The starting design is an antibody Fv, modelled against a DUF2279 domain-containing protein from Bacteroidota. No experiment stands behind the structures or binding outcomes described here; all are computed predictions.

Target sequence: MKLFAATLLFFSLTIQAQERSSDNKKWRLTKNKVWTGGLVFLAGSAKGFNETLQFNYRIFEKTFPGANDQWFDPKKSWRNKYEGGLPDNGPKFFLSTSVLVMFTDQYHLNNFLQRSALISALVIKIGEGKKPFKHYLLDLVYYTACYQAGFSALYYPFTSRNYK

Starting design: VH: EVQLQESGAELMKPGASVKISCKATGYTFTYYTIEWIKQRPGHSLEWIGEIYPKDDDTYYNEKVKGKVTFTADASSNTAYMQLSSLTSEDSAVYYCARIDYPENYWGQGTTLTVSS VL: DIELTQSPATLSVTPGDSVSLSCRASQSIGNQLHWYQQKSHESPRLLIKYATTLESGIPSRFSGSGSGTDFTLSINSVETEDFGVYFCQQSFRSLYTFGGGTKLDIK

Modelled complex:
């Protein structure tokens, strides 16, 4: 709660500094908002999927019997980044323990997808320029809903309460 | 070098409980799952389940539901398998193993005999 | 569950013969198939990992082939020390499973 409140306060202060652009245009679902909303949804989905892999893996495994545990199960796949699967042997390939770790298992691929999607959405939003304060508040609500929808789509179907 | 040392053979009566230990040496105990495997005389190997010692996460074969409980003690680097309500069907050799990628290590096996 | 079907159940050969043991999976498991040898009153001994890779210290007369659903362990020129039971095992997903075994007997 305190982290959420601090985040909202930071956004509020930033938005107030930009409100002076006097753009009176109505908030609407533009092409950029559709694209950035989709990117934020993808980021939420990547995070929700990682939470499923981390905390509800057995339900995921039963749901997708074709899934290879060595790639999808974080308890096992973390070794893929090392030569021969042994940490003392060093990286399996150049930068596999750092910049290129997303190519070693699903968990790190999902982290990469989440970060890349959020950065891409941010770049697009910077290119839109200044907006009225109310538009930033509406954007916050919109993107929070997108992120939560993505997360919920890949997390909650795999919890023990929702699985049959 | 990696070694999995199991507890000694057990002779038990029906209805009793038994706890088989597996002491791991030569590696970081909390990094890898320990697999438990049953082999009845003249039969193939049957995977019973696994435990991840870092967080005590367990996964059991449905065929042993309610029969078997896994625990682990990170301070002694020892995994445990408890079998309850023993029957003659539980007479077997029980292996602990670390057979997940990349390595393959087996305990020597613990023979459990359940007879009246 | 991934079912592994081994054939034949028993194979009687004379030392020097070459043999092939079959393992069939009920679904595709890529290369996640391993071969073990077990002699009486011993723990299983890994021979071949990931369908084709010979484990360190295993004689080169052992070889593995196959992928997907059909896998073969081959022993070129069987020696007297090779008699025992051979199991396949999949590591594609937890509930790891083993084949029923092939007993290699002296003729």
């Amino acid at each position: 709660m305190k982290l959420f409140a601090a985040t909202l306060l930071f956004f509020s202060l930033t938005i107030q500094a930009q409100e002076r652009s006097s753009d009176n245009k109505k908030w609407r679902l533009t092409k950029n908002k559709v694209w950035t909303g989709g990117l934020v949804f993808l980021a939420g989905s990547a995070k929700g999927f990682n939470e499923t892999l981390q905390f509800n893996y057995r339900i995921f495994e039963k749901t997708f019997p074709g899934a290879n545990d060595q790639w999808f199960d974080p308890k096992k796949s973390w070794r893929n980044k090392y030569e021969g699967g042994l940490p003392d042997n060093g990286p399996k390939f150049f930068l596999s323990t750092s910049v290129l770790v997303m190519f070693t298992d699903q968990y790190h691929l999902n982290n990469f997808l989440q970060r890349s999607a959020l950065i891409s959405a941010l770049v697009i939003k910077i290119g839109e320029g200044k907006k009225p304060f109310k538009h930033y508040l509406l954007d916050l609500v919109y993107y929070t809903a997108c992120y939560q929808a993505g997360f919920s789509a890949l997390y909650y179907p795999f919890t023990s309460r929702n699985y049959k | 070098e990696v070694q999995l040392q199991e507890s000694g053979a057990e002779l038990m009566k029906p209805g009793a409980s038994v706890k088989i230990s597996c002491k791991a040496t030569g590696y970081t105990f909390t990094y890898y799952t320990i697999e438990w495997i049953k082999q009845r005389p003249g039969h193939s190997l049957e995977w019973i389940g696994e435990i991840y010692p870092k967080d005590d996460d367990t996964y059991y074969n449905e065929k042993v539901k309610g029969k078997v409980t896994f625990t682990a003690d990170a301070s002694s680097n020892t995994a445990y398998m408890q079998l309850s309500s023993l029957t003659s069907e539980d007479s077997a050799v029980y292996y602990c193993a670390r057979i997940d990628y990349p390595e393959n290590y087996w305990g020597q096996g613990t023979t459990l005999t359940v007879s009246s | 569950d991934i079912e592994l079907t081994q054939s034949p159940a028993t194979l009687s050969v004379t030392p020097g013969d070459s043999v092939s043991l079959s393992c069939r999976a009920s679904q595709s498991i890529g290369n996640q198939l391993h071969w073990y040898q077990q002699k009486s009153h011993e723990s299983p001994r890994l021979l071949i990992k990931y369908a084709t890779t010979l484990e360190s210290g295993i004689p080169s007369r052992f070889s593995g082939s196959g992928s997907g659903t059909d896998f073969t362990l081959s022993i070129n020129s069987v020696e007297t020390e090779d008699f025992g039971v051979y199991f396949c095992q999949q590591s594609f997903r937890s509930l790891y499973t083993f084949g029923g075994g092939t007993k290699l007997d002296i003729k």

Numbering runs sequentially along each chain, and binder residues are labelled VH or VL. The Fv sits across helices and loops spanning target residues 58 to 87. VH Y31 and Y32 lie against target W78, while VH E50, D57 and D100 form salt bridges to the target's lysines and arginines. VL residues 92 to 96 reach the target stretch from E61 to D69, as well as target K76.

## VH positions 52 and 59

One would expect the variant with Y to Q at VH position 52 and Y to D at VH position 59 to bind far more weakly than the starting design. These CDR-H2 tyrosines rest against target K75 and R58, respectively, and without them no reliable pose emerges. Lost ring packing is a plausible cause, but the two effects cannot be separated.

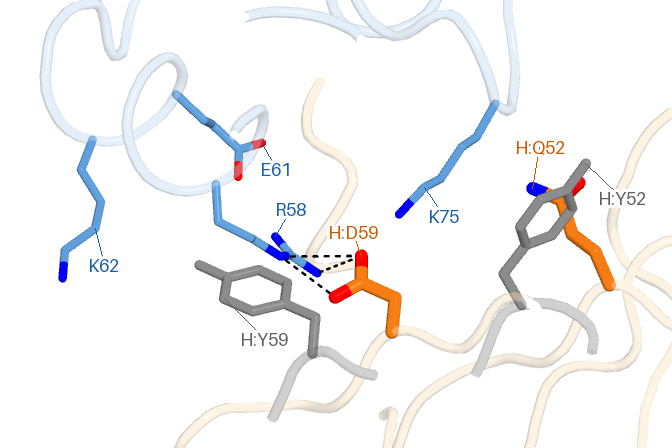
Y to Q at VH position 52 and Y to D at VH position 59, with old side chains gray, new ones orange, and target R58, E61, K62 and K75 blue. Each close-up shows one of several predicted models, with close polar atoms joined by dashes; some don't hold up in repeat predictions, and the text doesn't count them.

## VH positions 33 and 52

For T to L at VH position 33 with Y to F at VH position 52, the predicted call is better, and both mutations are carried forward. VH T33 has no lasting contact, whereas leucine grazes target K75 and K76; phenylalanine keeps the packing on K75. VH E103 gains a salt bridge to target R79, although VH Y31, Y32 and D57 each lose a contact. A less polar surface may suit the lysines' hydrocarbon stems, but neither mutation can be credited alone.

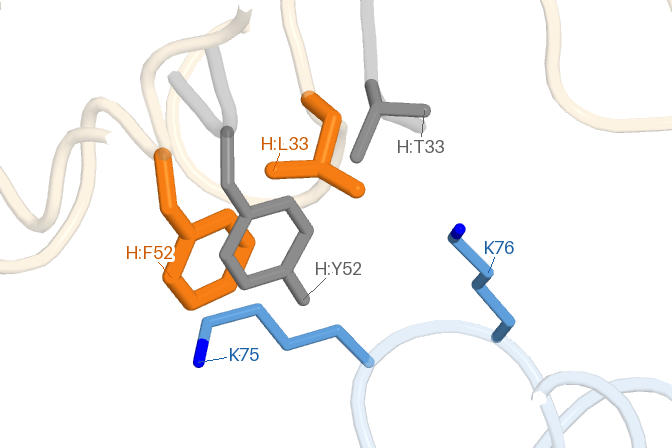
T to L at VH position 33 and Y to F at VH position 52, beside target K75 and K76.

## VL position 96

The mutation Y to T at VL position 96 is a predicted loss against the best design so far. The CDR-L3 tyrosine hydrogen-bonds to target K76, whereas threonine makes no persistent contact. It retains a hydroxyl but probably lacks the reach to use it.

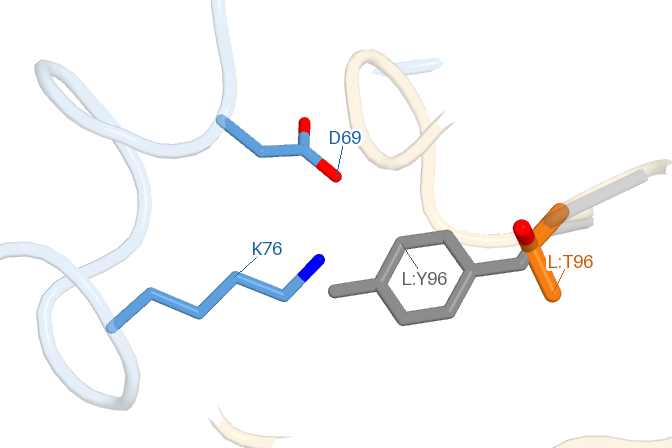
Y to T at VL position 96, with target D69 and K76.

## VH position 32

The variant with Y to Q at VH position 32 is expected to bind more weakly than the best design so far. The CDR-H1 tyrosine packs against target W78, while glutamine only brushes W78 and R79. A flexible amide seems a poor substitute for a broad ring beside tryptophan.

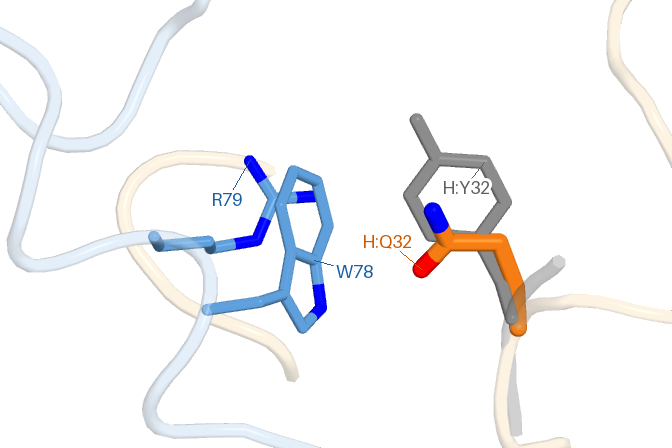
Y to Q at VH position 32, near target W78 and R79.

## VH position 52

For F to M at VH position 52, the computed call is worse. Both side chains lie against target K75, though VH D100 loses its packing on target R79. Hydrophobicity alone appears insufficient here, perhaps because a flat, rigid ring supports the lysine better.

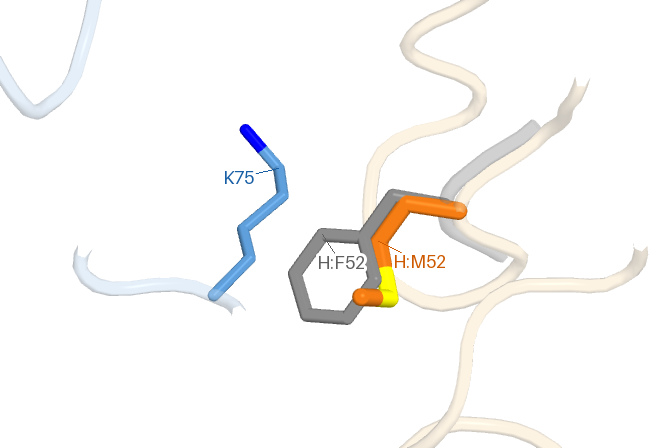
F to M at VH position 52, beside target K75.

## VL position 92

With V in place of F at VL position 92, the verdict is a large predicted loss. Phenylalanine covers target G66, A67 and N68, and its backbone hydrogen-bonds to that of target D69. The valine variant cannot be placed with confidence. Its short, branched side chain probably covers too little of this loop.

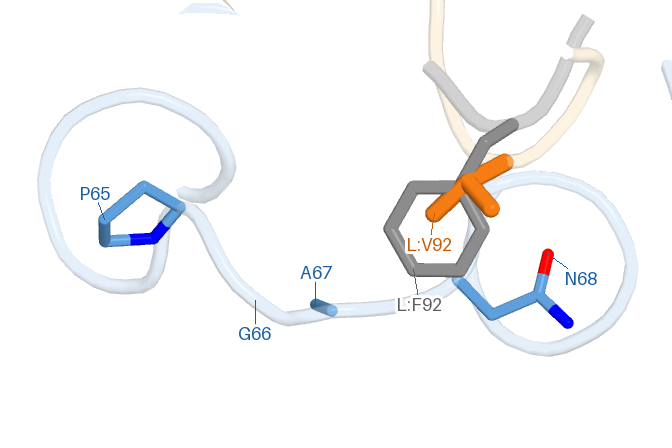
F to V at VL position 92, with target P65, G66, A67 and N68.

## VL position 93

One would expect the variant with R to H at VL position 93 to bind about as tightly as the best design so far, which is retained. Arginine packs on target E61 and P65, hydrogen-bonds to both backbones and forms a salt bridge with E61. Histidine keeps the packing and the bond to P65, suggesting that the salt bridge is dispensable.

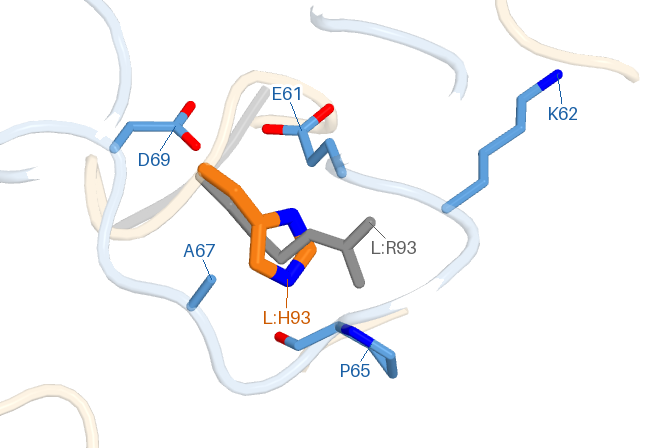
R to H at VL position 93, among target E61, K62, P65, A67 and D69.

## A further change at VL position 93

For R to F at VL position 93, the predicted call is far worse. No dependable pose is found to replace arginine's contacts with target E61 and P65. Since histidine is tolerated, a ring as such is unlikely to be the problem. Phenylalanine is bulkier than histidine, however, and cannot donate a side-chain hydrogen bond to the target backbone.

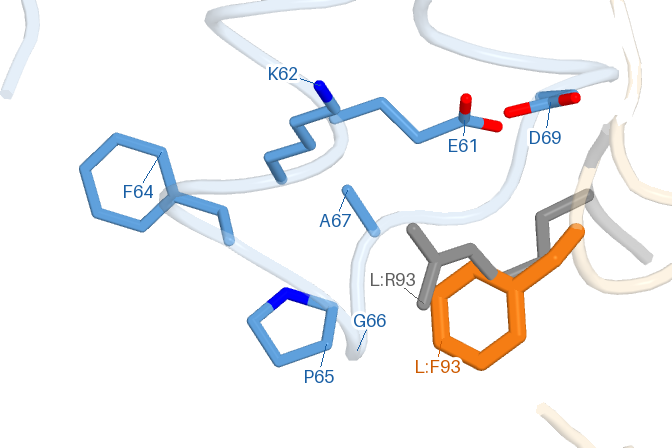
R to F at VL position 93, laid onto the earlier design's pose, with target E61, K62 and P65 among the residues drawn.

## VH position 50

The mutation E to R at VH position 50 gives a large computed loss. The CDR-H2 glutamate forms a salt bridge with target R58, and the arginine variant has no trustworthy pose. Reversing the charge presumably turns attraction into repulsion while also adding bulk.

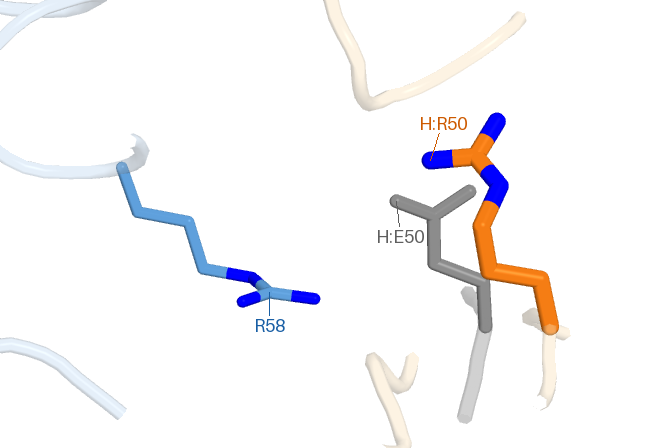
E to R at VH position 50, near target R58.

## VH position 101

The variant with Y to D at VH position 101 is expected to bind far more weakly than the best design so far. This CDR-H3 tyrosine only skims target R79, yet with aspartate the pose becomes uncertain. So light a contact does not explain the result; the ring may help shape the loop.

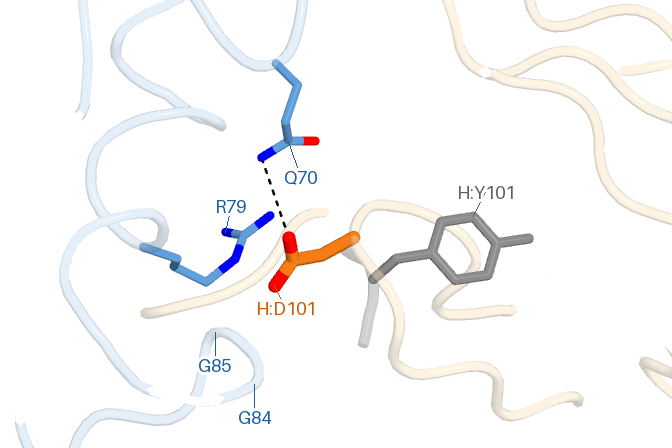
Y to D at VH position 101, with target Q70, R79, G84 and G85.

## VH position 100

For D to A at VH position 100, the computed call is better, and the mutation is kept. Aspartate packs and forms a salt bridge with target R79, whereas alanine rests on target K76. VH Y31, Y32 and L33 gain packing on target W78, R79 and K76, respectively, while VH P102 and E103 lose packing around target G85 and L86. A small neutral residue may let CDR-H1 settle closer, and VH E103 still offers R79 a charged partner.

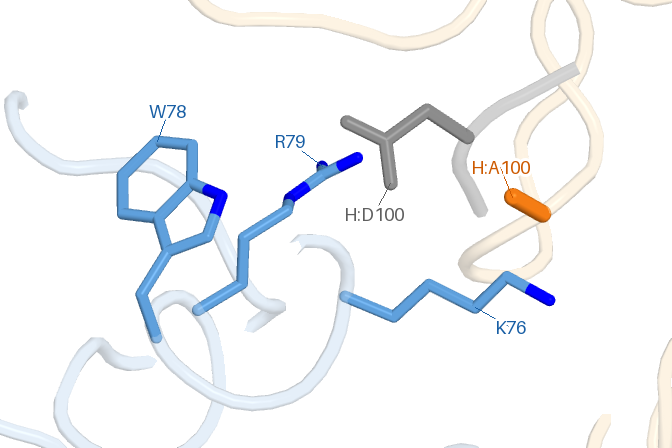
D to A at VH position 100, beside target K76, W78 and R79.

## VH position 103

With W in place of E at VH position 103, the verdict is a large predicted loss against the new best design. The glutamate's salt bridge to target R79 gives way to packing on target L86. VH Y32 also loses contact with target W78, and VH A100 with target K76. The added hydrophobic contact apparently cannot compensate, perhaps because the alanine at VH position 100 leaves R79 reliant on this glutamate.

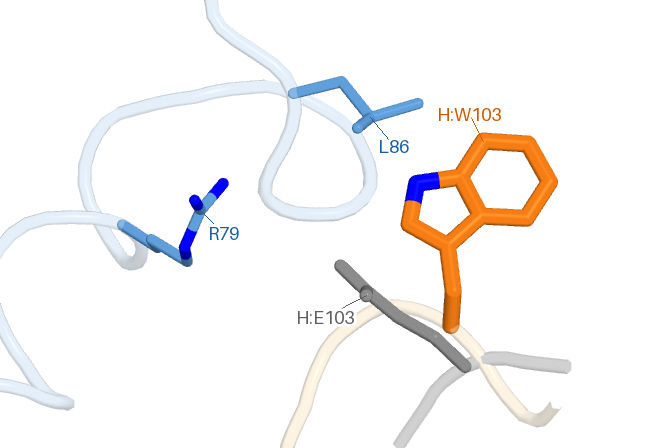
E to W at VH position 103, with target R79 and L86.

## A further change at VH position 32

One would expect the variant with Y to H at VH position 32 to bind more weakly than the best design so far. Both rings pack on target W78 and R79, but neighbouring VH Y31 loses its packing on W78. Together with the glutamine result, this suggests that tyrosine's larger aromatic surface matters.

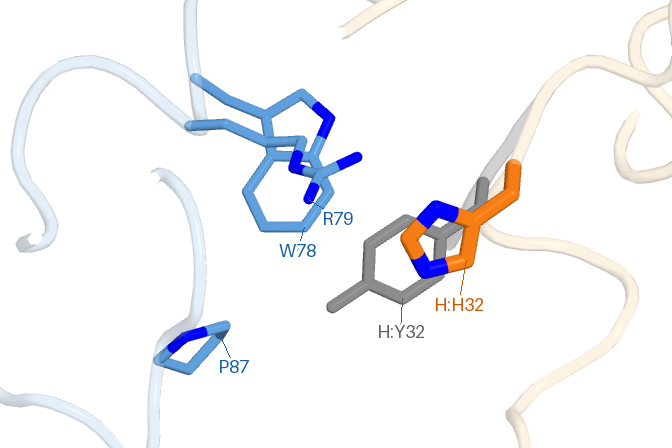
Y to H at VH position 32, near target W78, R79 and P87.

## VH position 59

For Y to F at VH position 59, the predicted call is essentially no difference, and tyrosine stays. Either ring lies against target R58, so the hydroxyl appears to contribute little.

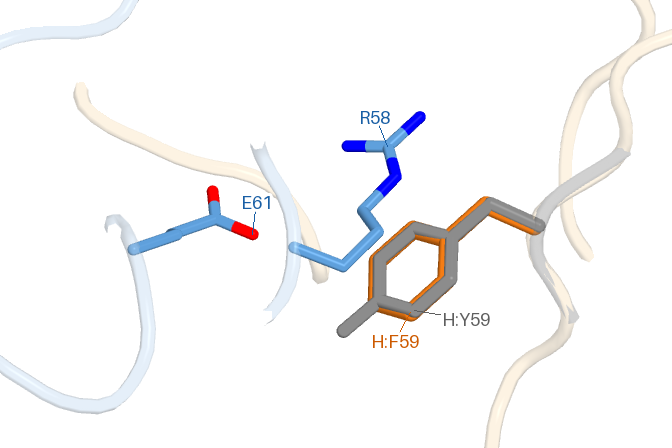
Y to F at VH position 59, with target R58 and E61.

## VH position 31

The mutation Y to W at VH position 31 is a predicted gain and is carried forward. Tyrosine packs on target W78, whereas tryptophan touches it only lightly, and VH Y101 loses packing on target N80. These contacts do not account for the improvement.

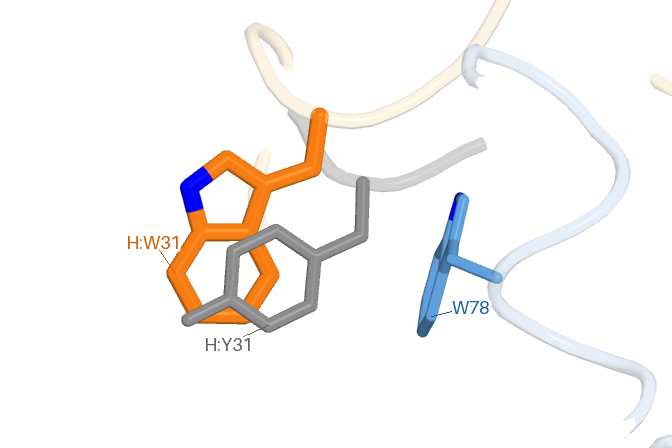
Y to W at VH position 31, beside target W78.

## VH position 99

The variant with I to E at VH position 99 is expected to bind far more weakly than the best design so far. Isoleucine has no stable target contact, while glutamate forms a salt bridge with target R79. However, VH Y32 loses packing on target W78, and VH L33 on target K75. The isoleucine may support the loops from within, where a charge would be costly.

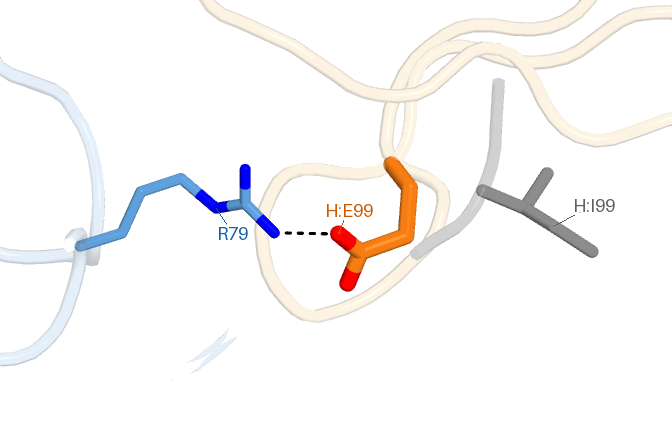
I to E at VH position 99, near target R79.

## The final design and the target's preferences

The best design overall carries four VH mutations: Y to W at position 31, T to L at position 33, Y to F at position 52 and D to A at position 100. It is predicted to bind far better than the starting design, with moderate confidence in the modelled interface.

Final design: VH: EVQLQESGAELMKPGASVKISCKATGYTFTWYLIEWIKQRPGHSLEWIGEIFPKDDDTYYNEKVKGKVTFTADASSNTAYMQLSSLTSEDSAVYYCARIAYPENYWGQGTTLTVSS VL: DIELTQSPATLSVTPGDSVSLSCRASQSIGNQLHWYQQKSHESPRLLIKYATTLESGIPSRFSGSGSGTDFTLSINSVETEDFGVYFCQQSFRSLYTFGGGTKLDIK

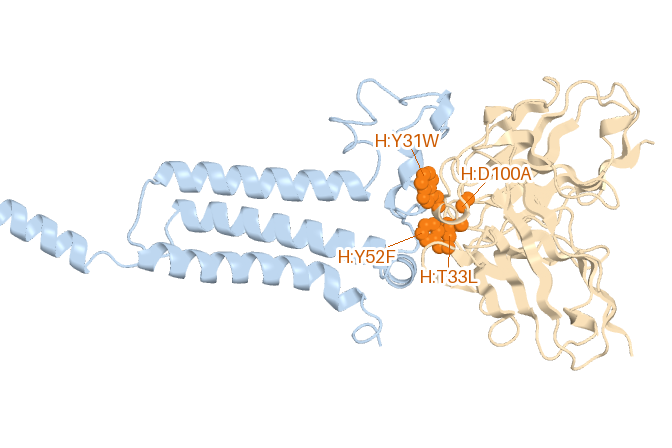
The whole final complex, with the target pale blue, the binder pale orange and side chains that differ from the start as orange spheres.

The predictions favor aromatic packing at several sites: VH Y32 on target W78 and R79, VH F52 on target K75, either Y or F at VH position 59 on target R58, and VL F92 over target G66 to N68. They also favor VH L33, tested only together with VH F52, and a small neutral residue at VH position 100, both beside target K76. VH W31 and Y101 are preferred for reasons the contacts leave unclear.

Among polar contacts, the predictions favor VH E50 opposite target R58, VH E103 opposite target R79, VL Y96 reaching target K76, and a hydrogen-bond donor such as R or H at VL position 93. They disfavor shrinking the packing rings, placing a positive charge opposite target R58, and adding acids indiscriminately. Although the site is rich in lysine and arginine, the modelled design does better without an acid at VH position 99, 100 or 101.